Mutating a minibinder against a DUF6894 protein

The target is a DUF6894 domain-containing protein from Hyphomicrobiales, and the sequence used here may be just one domain of it. The binding site spans a helix, the neighbouring strands and nearby loops, and offers both nonpolar and charged side chains.

Target sequence: MPTFNVRMDTGDGPDDGEPIDFPDAKQAAYDAQVAMAEVAREKIPGEKRAALGIEIDDVDGNVVYRATMDFQGRDAADPDPAPLTAEVLPQGPRD

The binder has 63 residues and meets the site with two helices.

Starting sequence: STSEGTKQLTRLFFRSLMKQADRKAERLKAAGKYTPEGRREVEEEKERIIANHKRIMARLNAQ

The two are predicted to dock like this:
Amino acid sequence: MPTFNVRMDTGDGPDDGEPIDFPDAKQAAYDAQVAMAEVAREKIPGEKRAALGIEIDDVDGNVVYRATMDFQGRDAADPDPAPLTAEVLPQGPRD
Amino acid sequence: STSEGTKQLTRLFFRSLMKQADRKAERLKAAGKYTPEGRREVEEEKERIIANHKRIMARLNAQ
Repeated sequence: MPTFNVRMDTGDGPDDGEPIDFPDAKQAAYDAQVAMAEVAREKIPGEKRAALGIEIDDVDGNVVYRATMDFQGRDAADPDPAPLTAEVLPQGPRD
Repeated sequence: STSEGTKQLTRLFFRSLMKQADRKAERLKAAGKYTPEGRREVEEEKERIIANHKRIMARLNAQ
């Protein structure tokens, strides 16, 4: 099975990555979608914010899949939510 | 059915969430904000991460 490099980002930027074998990129992307949905399903209840990200690269360094989600909930007792951090952080290659 | 790839990615997500909780504690310490309340927040977050991980893996393994 081909090996892919998988990097996770749970809010502090992507990690260094982990080698994981998948039959192909299509299966890697599908497994990533399922895993993100499962983690989100359990993380969002009881959390005001949830941020999840995944990037999957092949052995040549090509990105074959990337996904992110950002959730922020607010109830009536909470203060107004903070702006999304992407708008307020000085960030890299797009600039 | 649940693949081993899905299970591996799920474990990696929870490892990342635990590392993020540790980094939050370190940021609080550096800012002088690792009070008993701040520590309790981090501990509660870690407890939720652990409990959620167990619940998800039990569901994935039962499929």

Each design mutates the running best, initially the starting sequence, and is compared with it. All structures and binding effects are computed estimates that experiments would have to confirm.

The first design changes F to A at position 13, R to K at position 48 and R to M at position 59. On the binder's first helix, F13 sits among target M8, T10, A35, M36, V39, L52 and I54. On the second, R48 has no stable contact and R59 forms a salt bridge with target E38. The design ranks far worse. A13 reaches only target M8, K48 grazes target E42, M59 loses the bridge, and the binder shifts. Removing the large ring probably leaves a cavity, though the other mutations may share the blame.

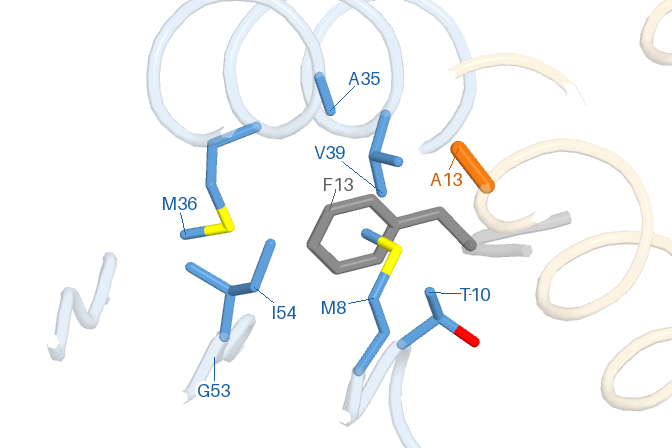
F to A at position 13 near target M8, M36 and V39, with the old side chain gray, the new one orange and target residues blue. These views use one predicted model apiece and draw its polar contacts as dashes; a bond that most other predictions lack is treated as absent in the text.

The next design changes R to Y at position 15, R to K at position 55 and R to D at position 59. R15 pairs with target E18 and R59 with target E38, while R55 has no regular partner. This is a poorer predicted binder. K55 gains a salt bridge to target E42, but both older bridges disappear. Their loss, along with an aspartate placed near target glutamates, plausibly outweighs the gain.

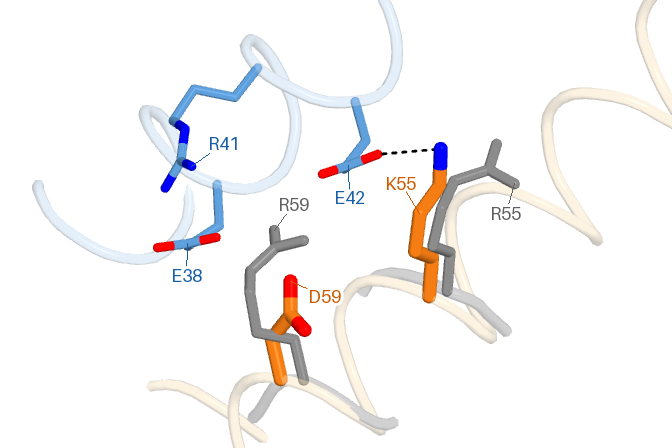
R to D at position 59 and R to K at position 55, with target E38, R41 and E42.

Another combination changes L to E at position 9, R to F at position 27 and I to M at position 56. L9 nestles among target V6, M8, F22, D31, A32 and I54, R27 pairs with target D12, and I56 rests on target E38. It ranks far worse. The binder can no longer be placed reliably, so its contacts are unknown. Forcing a charge into the largely nonpolar surroundings of position 9 is the likeliest cause, but it is not tested alone.

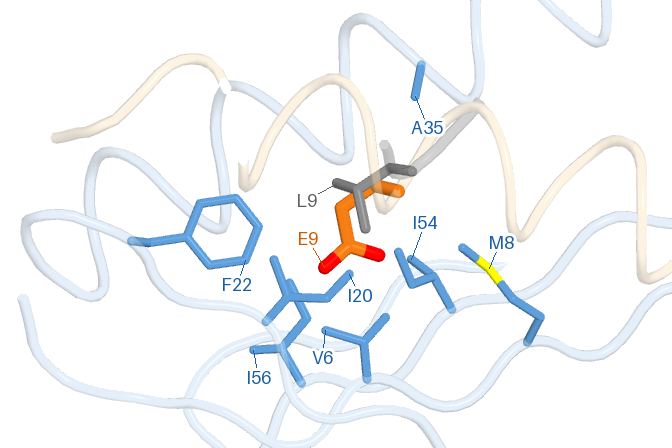
L to E at position 9, overlaid on the earlier pose, with target V6, M8, F22 and I54.

Still working from the starting sequence, a design changes R to K at position 15, where arginine bridges to target E18. The result is a better predicted binder and becomes the running best. Lysine keeps the bridge. Elsewhere, binder L12 gains target V6 and binder I56 gains target V39, while F13 loses target I54. The shorter positive side chain may let the helices settle differently, although these contacts do not clearly explain the gain.

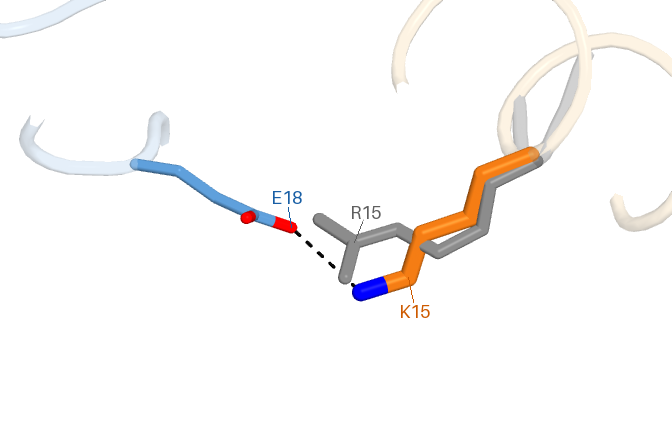
R to K at position 15, beside target E18.

With K15 in place, the next mutation is Q to N at position 20. The glutamine hydrogen bonds to the backbone of target T10 and touches target D12. The ranking is about the same, so Q20 stays. Asparagine preserves both contacts and adds a hydrogen bond to T10, suggesting that either amide suits this loop. An extra hydrogen bond may bring little when it replaces one to water.

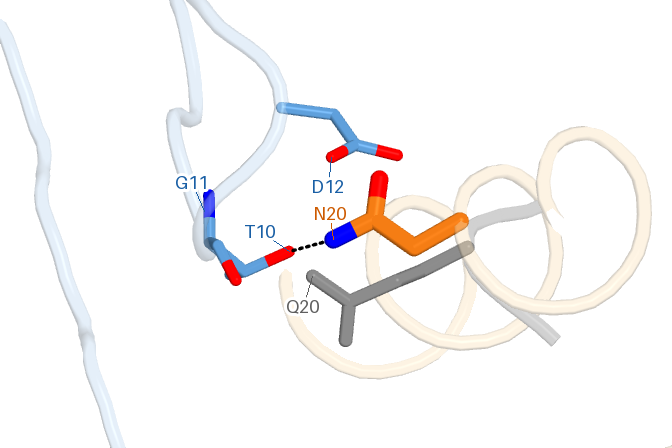
Q to N at position 20, with target T10, G11 and D12.

Near the start of the first helix, a design changes Q to E at position 8, which leans on target I20. Predicted binding is essentially unchanged, and the mutation is not kept. Glutamate leans on I20 too, so this contact probably depends more on shape than on charge.

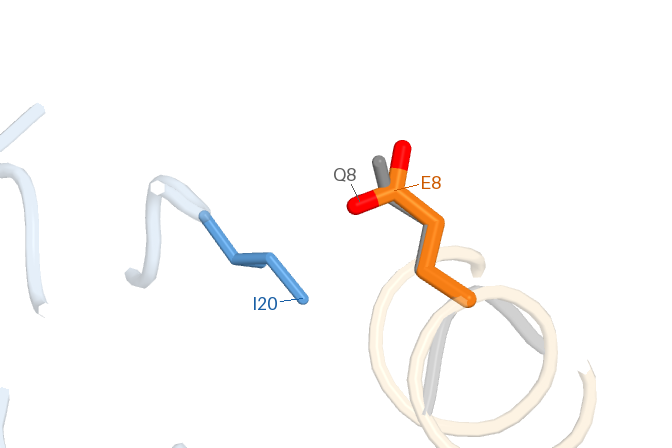
Q to E at position 8, beside target I20.

The following design changes K to Q at position 15, S to G at position 16 and R to M at position 59. K15 pairs with target E18, S16 hydrogen bonds to target T10, and R59 now bridges target E38 and E42 while lying against the like-charged R41. It is a far poorer predicted binder. Those salt bridges and the hydrogen bond vanish, leaving G16 and M59 in only faint contact. The combined polar losses are the likely cause, and glycine may also destabilize the helix.

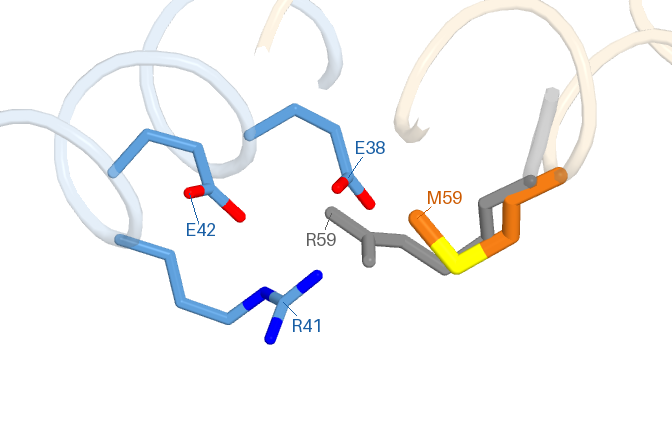
R to M at position 59, with target E38, R41 and E42.

On the second helix comes R to F at position 55. In the running best, this arginine forms a salt bridge with target E42. The design ranks worse. Phenylalanine merely brushes target R41, so it appears to give up a positive charge near an acidic patch without finding a surface for its ring.

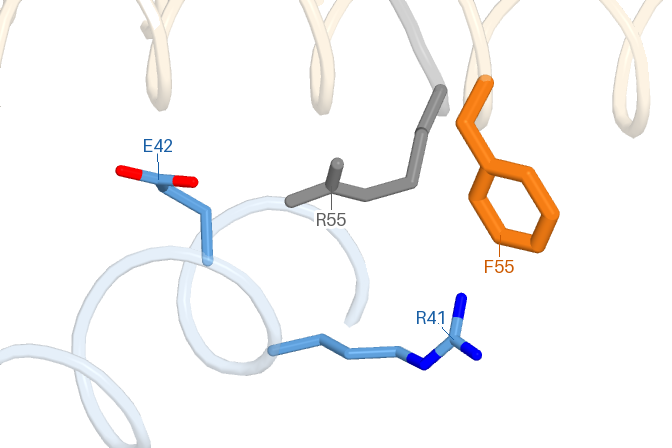
R to F at position 55, with target R41 and E42.

One residue along, the mutation is I to V at position 56, where isoleucine lies against target E38, V39 and E42. This design ranks better, and V56 joins K15 in the running best. Valine keeps E38 and E42 but lets go of V39, and binder F13 regains target I54. A smaller side chain here may allow the nonpolar centre of the interface to seat more comfortably.

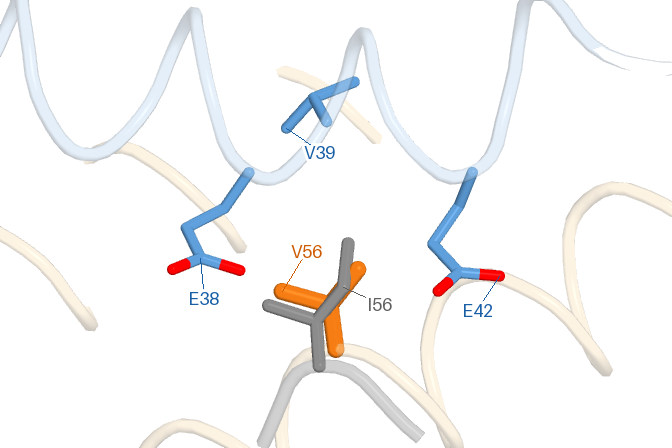
I to V at position 56, with target E38, V39 and E42.

The next design changes K to E at position 33, a binder loop residue with no lasting target contact. The ranking hardly moves, and K33 stays. Glutamate finds no partner either, so the charge reversal is probably too far from the target to matter.

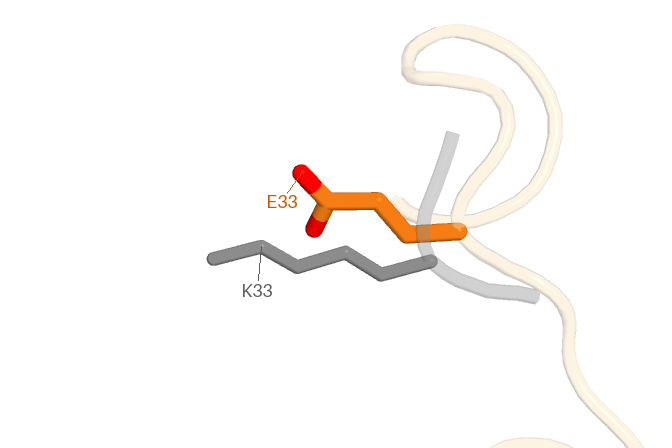
K to E at position 33, with no target residue near enough to draw.

A further design changes F to Y at position 13, N to Y at position 52 and R to K at position 55. F13 fills the pocket lined by target M8, A35, M36, V39, L52 and I54. N52 hydrogen bonds to the backbone of target E42, and R55 pairs with its side chain. Together the mutations give a poorer predicted binder. Y13 bonds to the backbone of target G53 but loses A35 and I54, Y52 trades its backbone bond for one to target E47, and K55 touches E42 without a bridge. Burying a hydroxyl may cost more than its bond returns, but any of these mutations could be responsible.

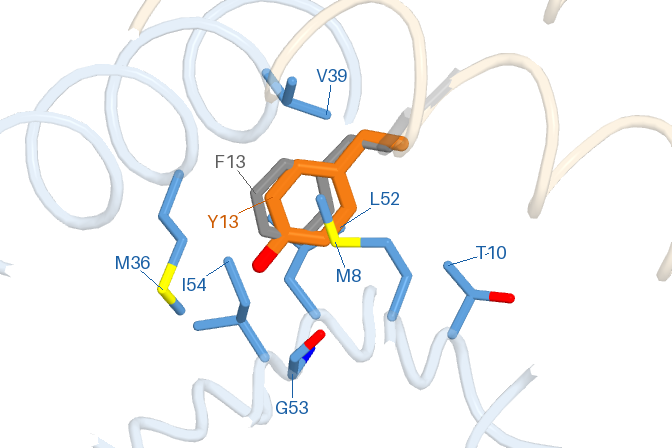
F to Y at position 13, with target M8, M36, V39, G53 and I54.

Next is L to Y at position 12, where leucine covers the target strand residues V6, M8, E18 and I20. The design ranks about level with the running best, which keeps L12. Tyrosine adds hydrogen bonds to target D15 and the backbone of V6. However, both it and binder Q8 lose target I20, and binder L9 loses target M8, so polar gains and packing losses may cancel.

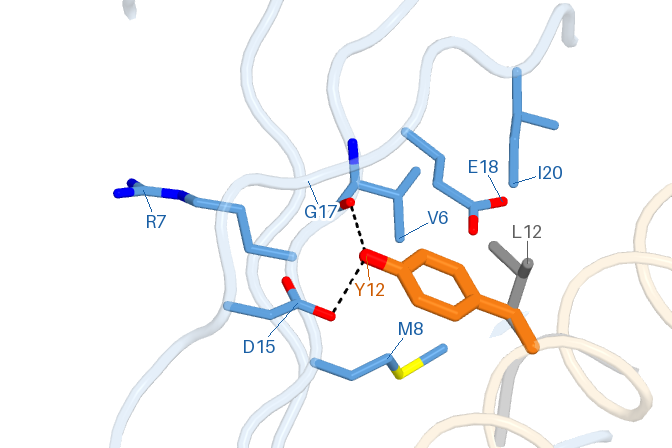
L to Y at position 12, with target V6, M8, D15, E18 and I20.

Another design changes F to M at position 13, replacing the ring in the pocket between the target's helix and strands. Predicted binding is about the same, and F13 is retained. Methionine still reaches target M8, V39, L52 and I54, though not A35 or M36. The pocket seems to need nonpolar bulk more than an aromatic ring as such.

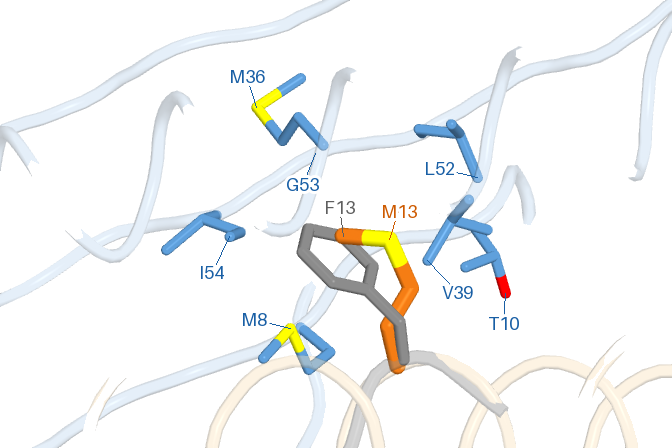
F to M at position 13, with target M8, V39, L52 and I54.

A turn further along the helix, the mutation is S to K at position 16, where serine hydrogen bonds to target T10. This one ranks worse. Lysine stretches over target M8, D9 and T10 and bridges to D15, but the serine's hydrogen bond is gone, as is the bridge from binder K15 to target E18. A long side chain may disturb a polar network that a small one fits.

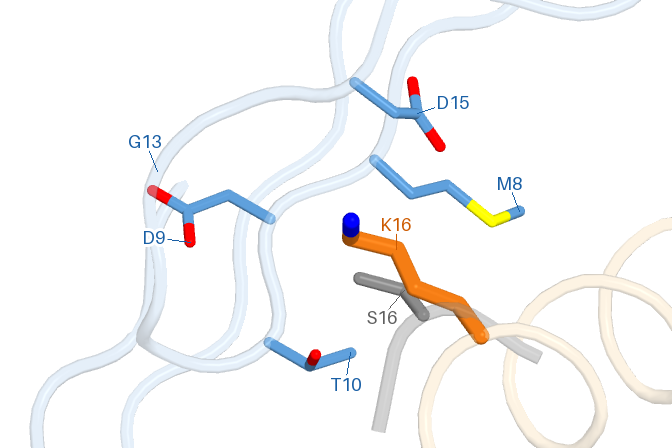
S to K at position 16, with target M8, D9, T10 and D15.

The next mutation is F to D at position 13, whose ring contacts target M8, M36, V39 and their nonpolar neighbours. The design is a far poorer predicted binder. Aspartate touches only target A35, and binder L9 slips away from target M8 and I54. A short, charged side chain probably both underfills the pocket and pays heavily for leaving water.

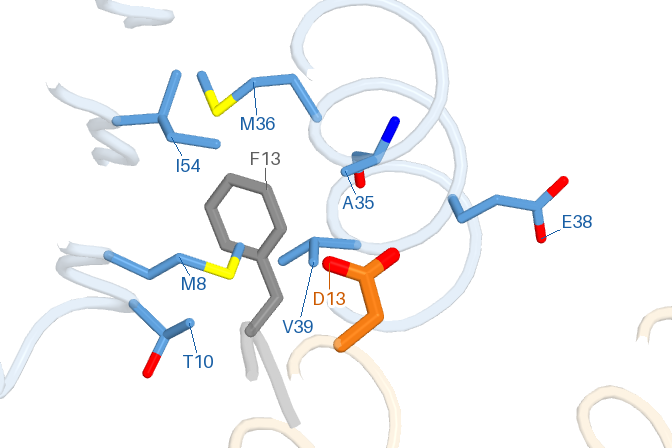
F to D at position 13, with target M8, A35, M36 and V39.

A design then changes T to I at position 6, I to T at position 49 and R to K at position 55. T6 hydrogen bonds to target D31 and rests on D31, V34 and A35, I49 has no persistent contact, and R55 pairs with target E42. It ranks better, and all three mutations enter the running best. I6 covers the same residues without the hydrogen bond, T49 stays off the target, and K55 touches E42 without the bridge. Better nonpolar packing at position 6 is plausible, but no design isolates it.

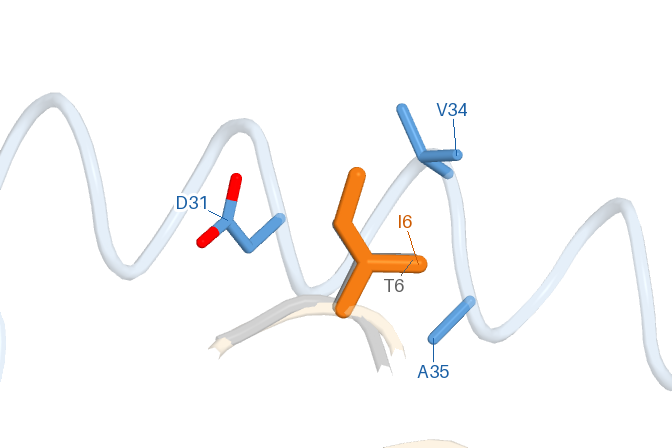
T to I at position 6, with target D31, V34 and A35.

On this new background, a design changes S to K at position 16. The serine now touches target M8 and hydrogen bonds to target T10 and D15. As before, the result is a poorer predicted binder. Lysine bridges to D15 and bonds to the backbone of target G13, but gives up the bond to T10, while binder I6 loses target A35. The repeat strengthens the inference that serine fits this spot better.

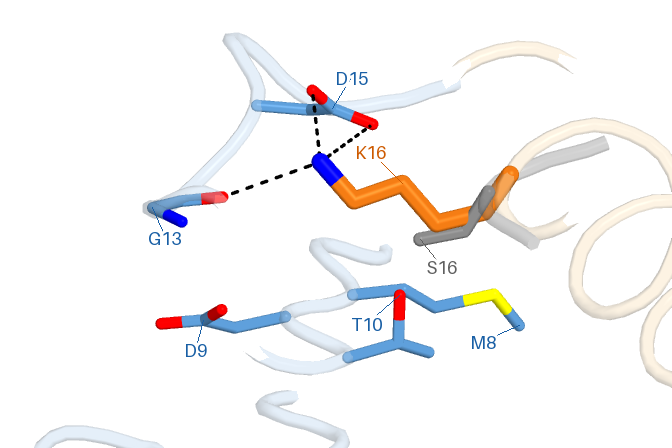
S to K at position 16, with target M8, T10, G13 and D15.

Another design changes R to M at position 59, this time alone. The arginine bridges target E38 and E42, bonds to the backbone of E38 and lies against target R41. The design ranks worse. Methionine retains only a contact with E42, and binder L60 loses E38. Arginine's attraction to the glutamates apparently outweighs any repulsion from R41, and its loss may have contributed to the earlier combinations that removed it.

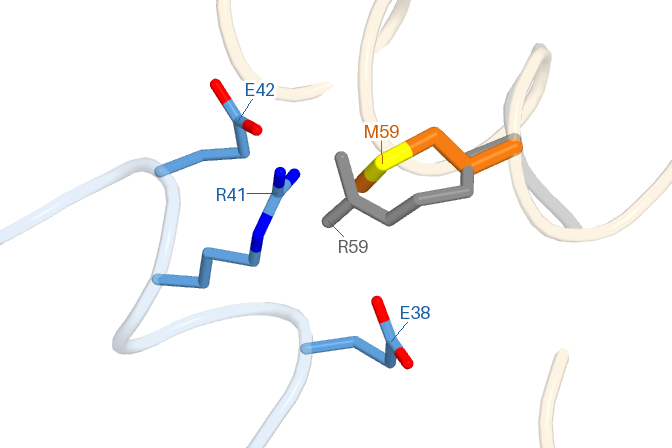
R to M at position 59, beside target E38, R41 and E42.

The overall best design carries T to I at position 6, R to K at position 15, I to T at position 49, R to K at position 55 and I to V at position 56. It ranks far better than the start, and its interface is predicted with confidence.

Final sequence: STSEGIKQLTRLFFKSLMKQADRKAERLKAAGKYTPEGRREVEEEKERTIANHKKVMARLNAQ

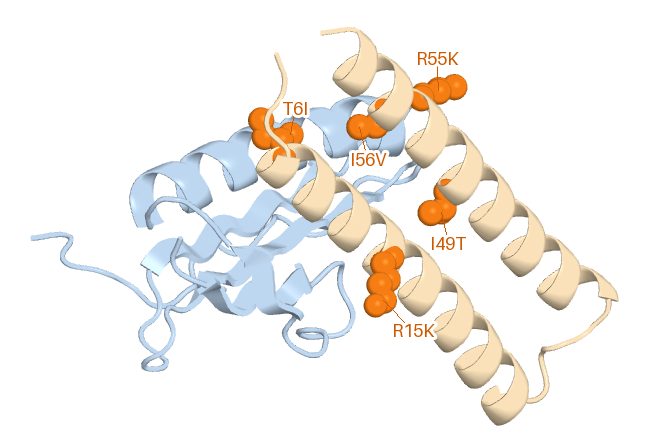
The final complex, with the target pale blue, the binder pale orange and side chains that differ from the start as orange spheres.

Against this target, the predictions favor a nonpolar centre on the binder's first helix. L9 and F13 fill the space between the target's helix and strands, flanked by I6 and L12. Position 13 calls for a large nonpolar side chain, with methionine doing about as well as phenylalanine, and position 12 also accepts tyrosine.

Around that centre, they favor polar and positive residues facing the target's acidic rim: K15 at target E18, a small S16 and an amide at position 20 near target T10, and R59 at target E38 and E42. Binder R23 and R27 pair with target D12, though neither is tested alone. On the second helix, valine is preferred to isoleucine at position 56.

The predictions argue against a small or charged residue at position 13, lysine at 16, phenylalanine at 55, removing the arginine at 59 and, less certainly, a charge at 9. New hydrogen bonds or salt bridges tend to bring no predicted gain when they displace existing contacts.